# A helical minibinder against a YecA family protein

The starting design is a 63-residue minibinder whose three helices lie against a mostly helical surface of a YecA family protein from Cellvibrionales. All structures and effects described here are computed, not measured.

Target, possibly one domain of the protein: MRVNFSELQSFVYELGAQVSPSAFHGFVSGRVTCDPLSIDRLQEVSKKWLALSQDWTSEHEDQFTRFILSVLKNIEDPDFIFIPILPEEGIPLSERLNALGEWCGNYVSGFAEGLRKDFRLTDDASEALEDLSSIAKISLEFDENGERDYVELIEYIRVAVQLIYADLNSTTKRLH

Starting binder: MSEEDEGLSPEERRKRALERFFRPERKGEAEKELEEMAGHPFKNFSDLRKYFRRVFLGEEDEE

Folding the sequences together gives this model.
């Protein structure tokens, strides 16, 4: 089952978290890129990141498991179907661009949290990560090209993520 | 492990994995969309990155 923005929003809301779905998806995506973690370990990391102390119900644990498996499946997919979870097309562009920046910043943060001190990225992967950080830190302005720019940003981010993932997992043959 | 990767150094395996995104037979949907929007192919990630940073971050080409 694909996880969309609305489903993730309901999940974080029910948990009482004060984060956007895009920020959470960015964090998890960055964290799982660096090294494999068990679902239970990712749940612990996510609870801390969400600043939650309450126990999750079995229903919340199942929702989280489906979310994580979706992220892993998409990021490993040979057709490169991974895409940031972002607000729907009908949402104003300024809000979509803000969510995109949040996604990028939290991807970088999640990645940094998982990266081993003794691992050195390739130049391409390091530069891709730097670009994601830059997108998160600048204010993108609208003009008549704003919708096209938004699409181009998303596609660049998809390439960057897949390239970073490949750097950390370069010897693994993909399975179909 | 792939037979193609046997005998390659770790650094060479990583470089090969990263370059596959721009081989014609291996390009994914995102790379193809970016080439269509730019109006030209990209040879490698460095080439794409220079385009992206010039267009969206206002940077002049630097090495």
């Amino acid at each position: 089952m694909r996880v969309n923005f609305s489903e993730l929003q309901s999940f974080v809301y029910e948990l009482g978290a004060q984060v956007s779905p895009s920020a959470f998806h960015g964090f998890v995506s960055g964290r799982v890129t660096c090294d494999p973690l068990s679902i239970d370990r990712l749940q612990e990391v996510s609870k801390k990141w969400l600043a939650l102390s309450q126990d999750w119900t079995s229903e919340h644990e199942d929702q989280f498991t489906r979310f994580i498996l979706s992220v892993l499946k998409n990021i490993e997919d040979p057709d490169f179907i991974f895409i940031p979870i972002l607000p729907e097309e009908g949402i104003p562009l300024s809000e979509r661009l803000n969510a995109l920046g949040e996604w990028c910043g939290n991807y970088v943060s999640g990645f940094a949290e998982g990266l081993r001190k003794d691992f050195r990225l390739t130049d391409d992967a390091s530069e891709a990560l730097e670009d994601l950080s830059s997108i998160a830190k600048i204010s993108l302005e609208f003009d008549e090209n704003g919708e096209r720019d938004y699409v181009e940003l998303i596609e660049y981010i998809r390439v960057a993520v897949q390239l970073i993932y490949a750097d950390l997992n370069s010897t693994t043959k993909r399975l179909h | 492990m792939s037979e193609e990767d046997e005998g390659l150094s770790p650094e060479e395996r990583r470089k090969r994995a990263l370059e596959r995104f721009f081989r014609p037979e291996r390009k994914g949907e995102a790379e193809k969309e970016l080439e269509e929007m730019a109006g030209h192919p990209f040879k490698n990630f460095s080439d794409l990155r220079k385009y992206f940073r010039r267009v969206f971050l206002g940077e002049e080409d630097e090495e």

Below, residues numbered up to 63 are the binder's, and higher numbers are the target's. The site is built from two target helices, spanning roughly D124 to I135 and R148 to D167, with neighboring loops. Binder helix 1 sets L18 and F21 near L163 and A166. Helix 2 follows the longer target helix, and helix 3 reaches both, combining hydrophobic side chains with arginines.

Each step modifies the incumbent, the best design so far, and is compared with it.

## Helix 1

Step 1, F21→W, is disfavored by the calculation. The phenylalanine rests against Q162, L163 and A166. Tryptophan's larger ring may fit this patch poorly, but the variant cannot be placed with confidence, so its contacts are unknown.

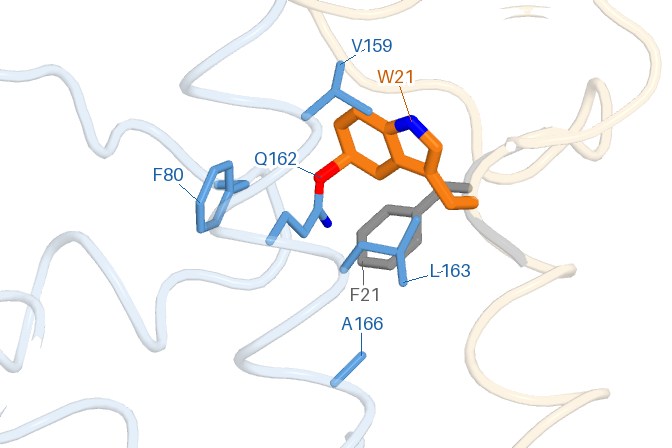
F21→W near target Q162, L163 and A166, with the old side chain gray, the new one orange and target residues blue. These views use one predicted model apiece and draw its polar contacts as dashes; the discussion ignores those that don't recur across predictions.

In step 2, R14→K has a negative predicted effect. Arginine lies against F119 and T122, hydrogen-bonds to the backbone of R120 and forms a salt bridge with D167. No reliable pose emerges with lysine, which keeps the charge but probably cannot reach several partners as a broad guanidinium group does.

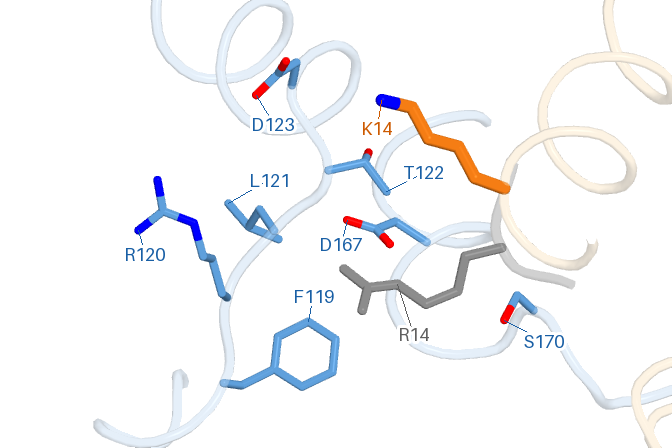
R14→K, laid onto the earlier design's pose, near target F119, R120, T122 and D167.

## Helix 3 and the end of helix 2

Step 3 makes L48→V, which the calculation strongly disfavors. Leucine extends from helix 3 to Y156 and V159. The variant's placement is uncertain, but valine is shorter and less suited to a helix, and it may leave a gap.

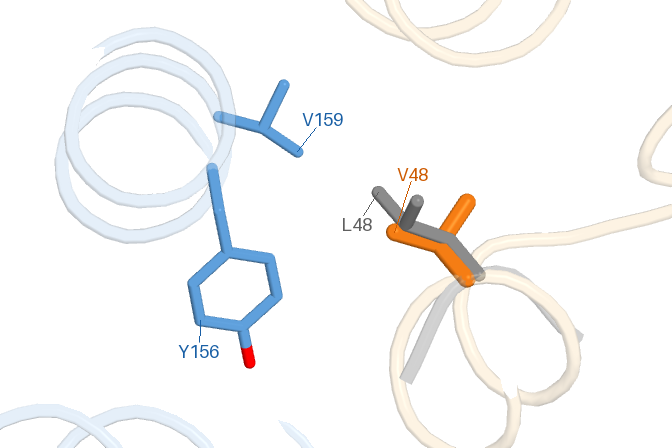
L48→V beside target Y156 and V159.

For step 4, L48→I, the predicted effect is negative, though less so. Again there is no dependable pose. Isoleucine restores leucine's volume but, like valine, branches next to the backbone, which suggests that both reach and shape matter against Y156 and V159.

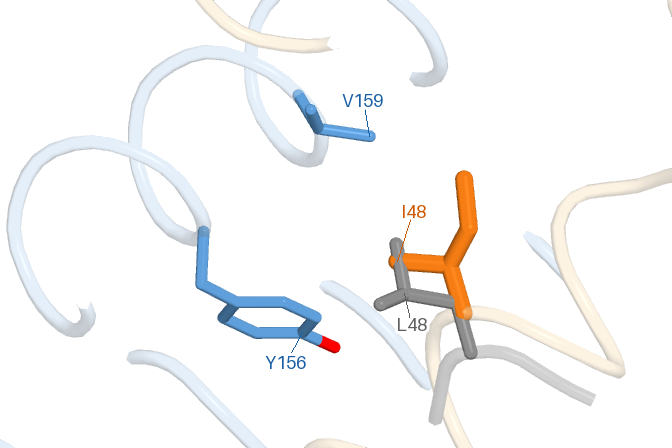
L48→I beside target Y156 and V159.

A38→M, in step 5, is strongly disfavored. This helix 2 alanine has no consistent contact with the target, and the variant's pose is unresolved, so contacts offer no explanation. Methionine might crowd the binder's own fold.

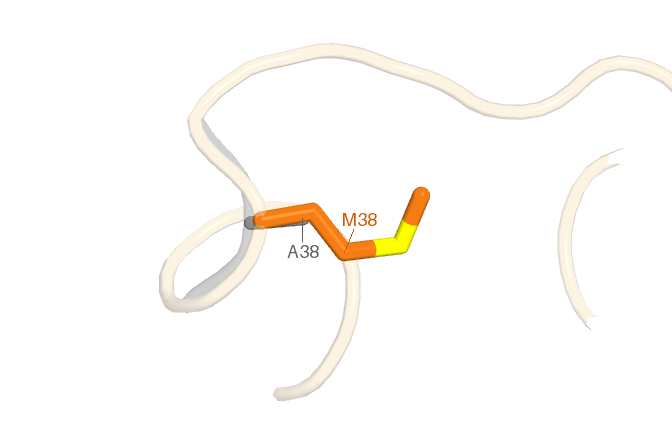
A38→M, with no target residue close enough to draw.

Step 6 introduces R49→D, with a large negative predicted effect. On helix 3, arginine lies along E127 and D131 and forms salt bridges with E130 and D131. Aspartate would presumably exchange that attraction for repulsion, although its variant cannot be positioned reliably. The starting design remains the incumbent.

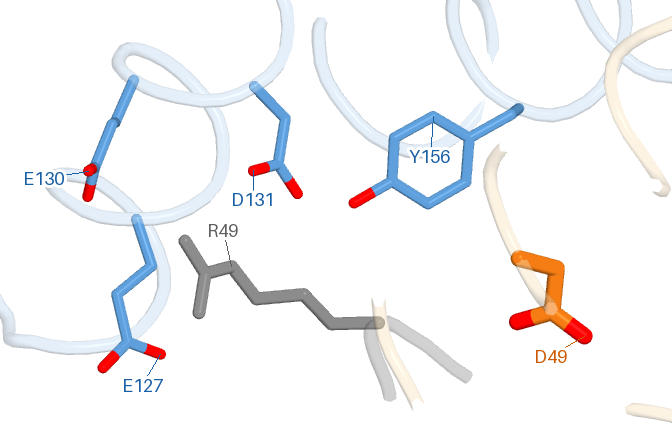
R49→D, laid onto the earlier design's pose, near target E127, E130 and D131.

Step 7, L57→F, is favored by the calculation. Leucine touches only I138, whereas phenylalanine covers S134 as well, and nearby R53 gains a hydrogen bond to S134. The broader ring appears to fill out this end of the helix 3 interface. The edit is carried forward.

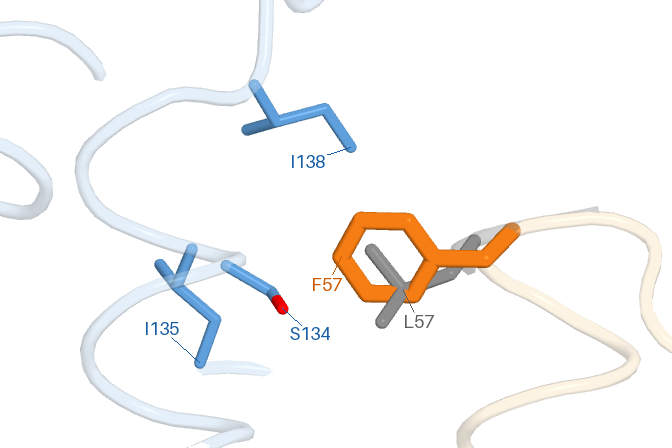
L57→F near target S134, I135 and I138.

## Helix 2 and the preceding loop

With M37→A in step 8, the predicted effect is neutral. Methionine contacts R148, V151 and E152, and its backbone hydrogen-bonds to R148. Alanine retains only the contact with E152, so the others seem to contribute little. The incumbent keeps methionine.

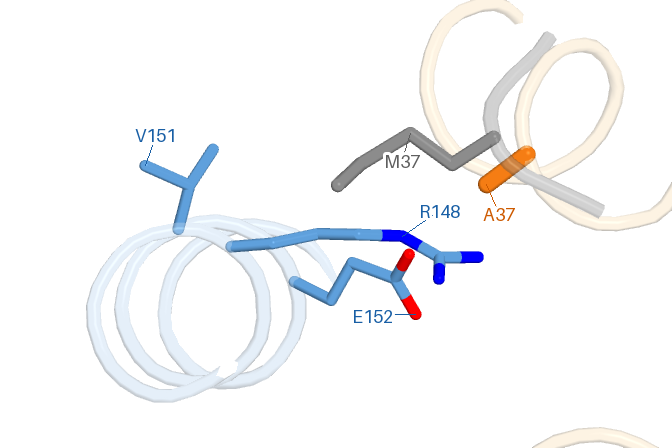
M37→A beside target R148, V151 and E152.

Step 9 makes E25→Q, and the predicted effect is positive. Neither residue has a lasting target contact from this loop, and E31 loses its packing on V159, so contacts do not account for the gain. Removing a negative charge may help against an acidic target. Q25 enters the incumbent.

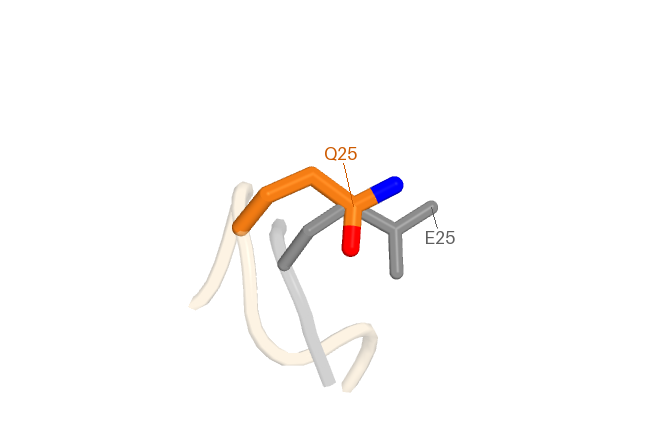
E25→Q, with no target residue close enough to draw.

In step 10, G28→S leaves the prediction essentially unchanged. The loop glycine grazes D79, while serine rests on F80, and E29 loses its salt bridge with R158. These changes may offset each other, and the edit is not adopted.

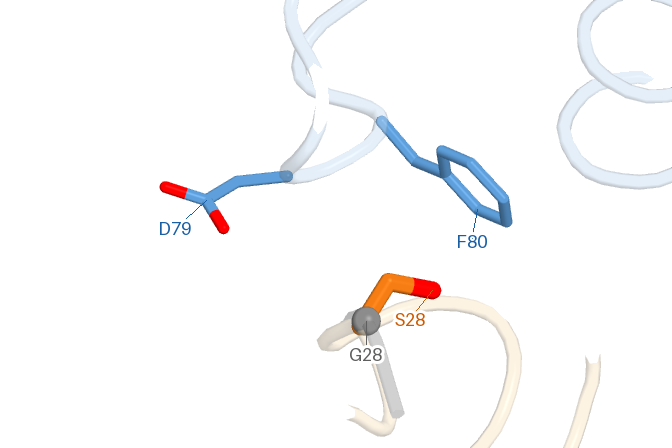
G28→S near target D79 and F80.

Step 11 combines P24→K, E29→P and M37→L and is strongly disfavored. Position 24 stays clear of the target. P29 gives up the salt bridge with R158, only brushing that residue, D79 and F80. L37 keeps methionine's contacts except V151, and F22 replaces F21 against L163. Moving a proline from the loop into helix 2 could reshape the backbone, but no single edit can be blamed.

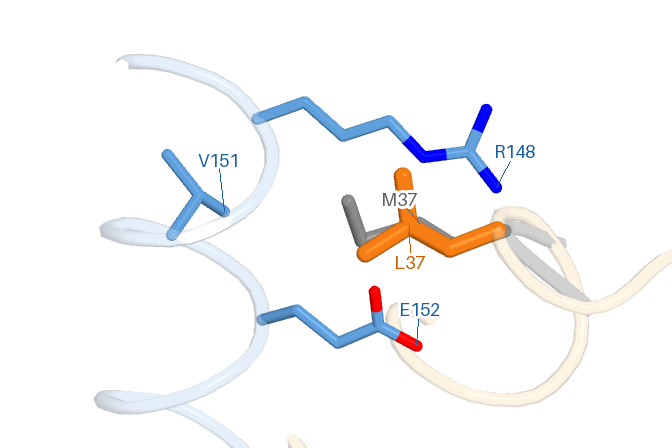
M37→L beside target R148, V151 and E152.

Step 12 brings together G28→S, E31→M and E33→K, a set the calculation favors. S28 now hydrogen-bonds to Q162. M31 lays a nonpolar chain on V159, which glutamate only skims, and K33 keeps the contact with E155 while replacing a like charge with an opposite one. Elsewhere, F45 gains E127 and leaves V159, A30 leaves E155, and the E29 salt bridge disappears.

Better packing and less negative charge plausibly explain the result. Serine alone is neutral in step 10, but the individual contributions here are not separable. All three edits join the incumbent.

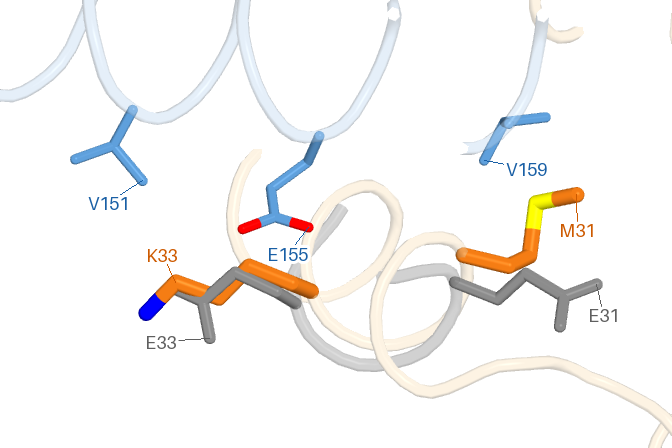
E33→K and E31→M near target V151, E155 and V159.

## The aromatic face of helix 3

The predicted effect of step 13, comprising M37→A, F52→L and F56→I, is negative. A37 again touches only E152. L52 holds Y156 but loses I135 and L153. Where F56 spans I138, L140, D149, E152 and L153, isoleucine reaches only L153. R49 also loses its salt bridge with E130, while K33 gains one with E155 but approaches the like-charged R158. Shrinking three side chains together probably leaves too little packing.

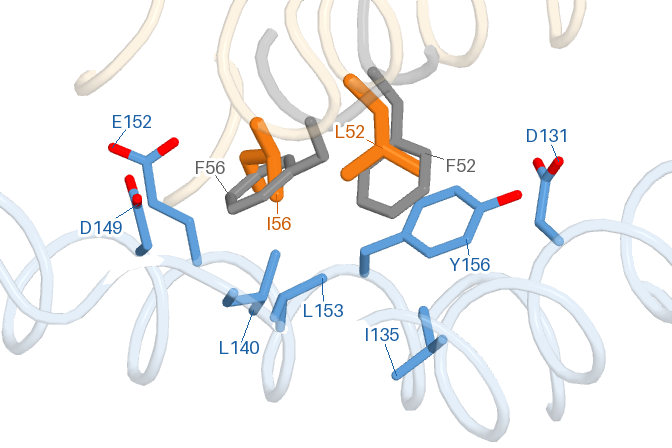
F56→I and F52→L near target I135, L140, D149, E152, L153 and Y156.

Step 14 applies F56→I alone, and the calculation is about indifferent. Isoleucine keeps D149 and L153, although L34 loses Y156 and V159 and R53 loses its hydrogen bond to S134. Since M37→A is also neutral alone, suspicion for step 13 falls on F52→L or on the accumulated losses. The incumbent retains F56.

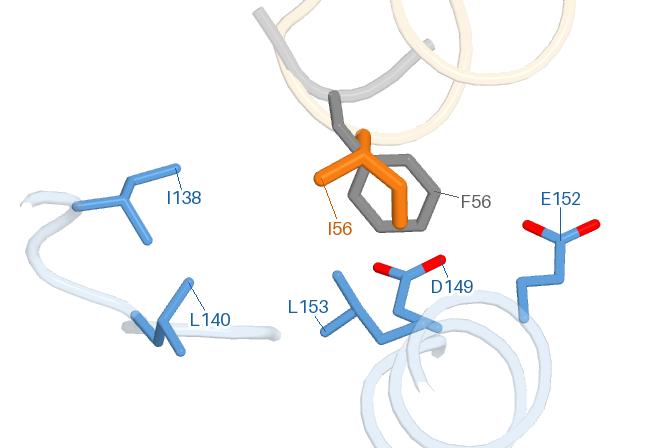
F56→I near target I138, L140, D149, E152 and L153.

## The N-terminal loop and contacts across the helices

D5→L, in step 15, has no appreciable predicted effect. Aspartate only glances off R174, and leucine finds no regular partner, as might be expected at the periphery. The edit is set aside.

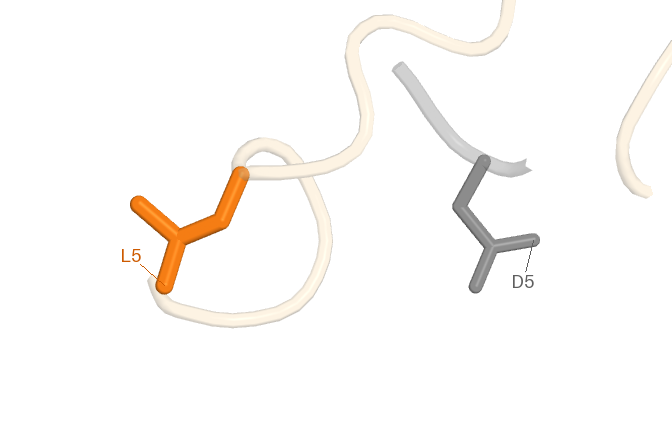
D5→L, with the old binder laid onto the new pose and no target residue close enough to draw.

Step 16 joins F21→S, S28→N and F45→L, and the predicted effect is strongly negative. S21 loses Q162 and A166 and scarcely reaches L163. N28 preserves the hydrogen bond to Q162. L45 keeps D124 and L163 but loses E127, A128 and Y156. R49 gains a salt bridge with E127, yet R14 lets go of F119 and R120, and L18 of T122. Removing two rings around L163 likely loosens the interface, though their effects are not isolated.

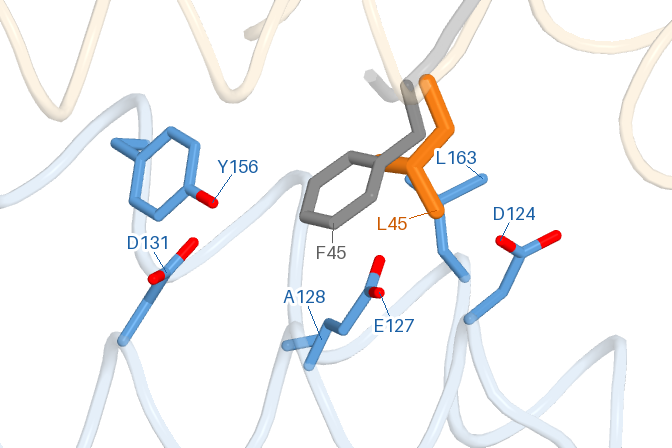
F45→L near target D124, E127, A128, Y156 and L163.

In step 17, the calculation strongly disfavors R14→K, K33→Q and F57→Y together. K14 touches T122 and D167 but lacks arginine's salt bridge, backbone hydrogen bond and contact with F119. Q33 stays on E155 without a positive charge. Y57 still covers S134 and I138, but R53 no longer hydrogen-bonds to S134. Step 2 makes lysine a likely contributor, and the other edits may add to the loss.

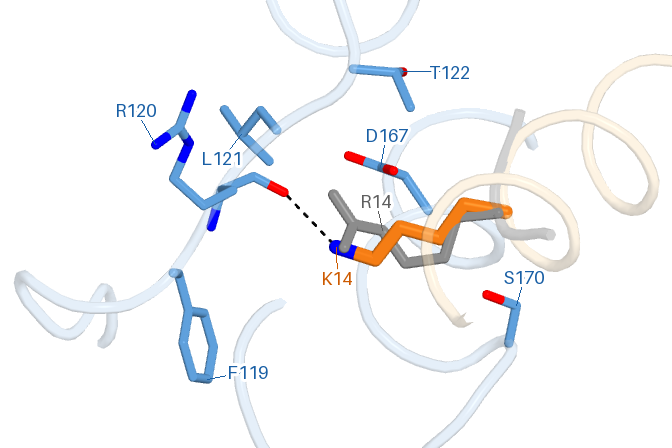
R14→K near target F119, R120, T122 and D167.

## The assembled interface

The best design is the incumbent from step 12, carrying E25→Q, G28→S, E31→M, E33→K and L57→F. The calculation strongly favors it over the start, and its interface is predicted with confidence.

Final binder: MSEEDEGLSPEERRKRALERFFRPQRKSEAMKKLEEMAGHPFKNFSDLRKYFRRVFFGEEDEE

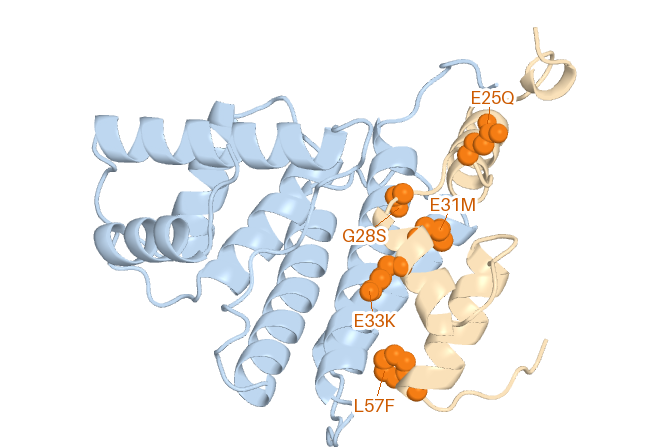
The final complex, with the target pale blue, the binder pale orange and side chains that differ from the start as orange spheres.

Against this target, the predictions favor a hydrophobic center bordered by arginines. The binder's L18, F21, L34, F45, L48 and F52 cover the surface around target L153, Y156, V159 and L163. Leucine is preferred at 48, and phenylalanine at 21 and at 57, where it meets S134 and I138. The rings at 45 and 52 appear worth keeping, on evidence from combined edits only. R14 suits D167 and the adjacent loop, while R49 and R53 face the acidic patch around D131.

Less negative charge is favored at 25, as is the combination of S28, M31 and K33. Positions 5, 37 and 56 each tolerate the single edit tried. The predictions argue against an acid at 49, lysine at 14, β-branching at 48, added bulk at 21 or 38, and shrinking several packing residues at once.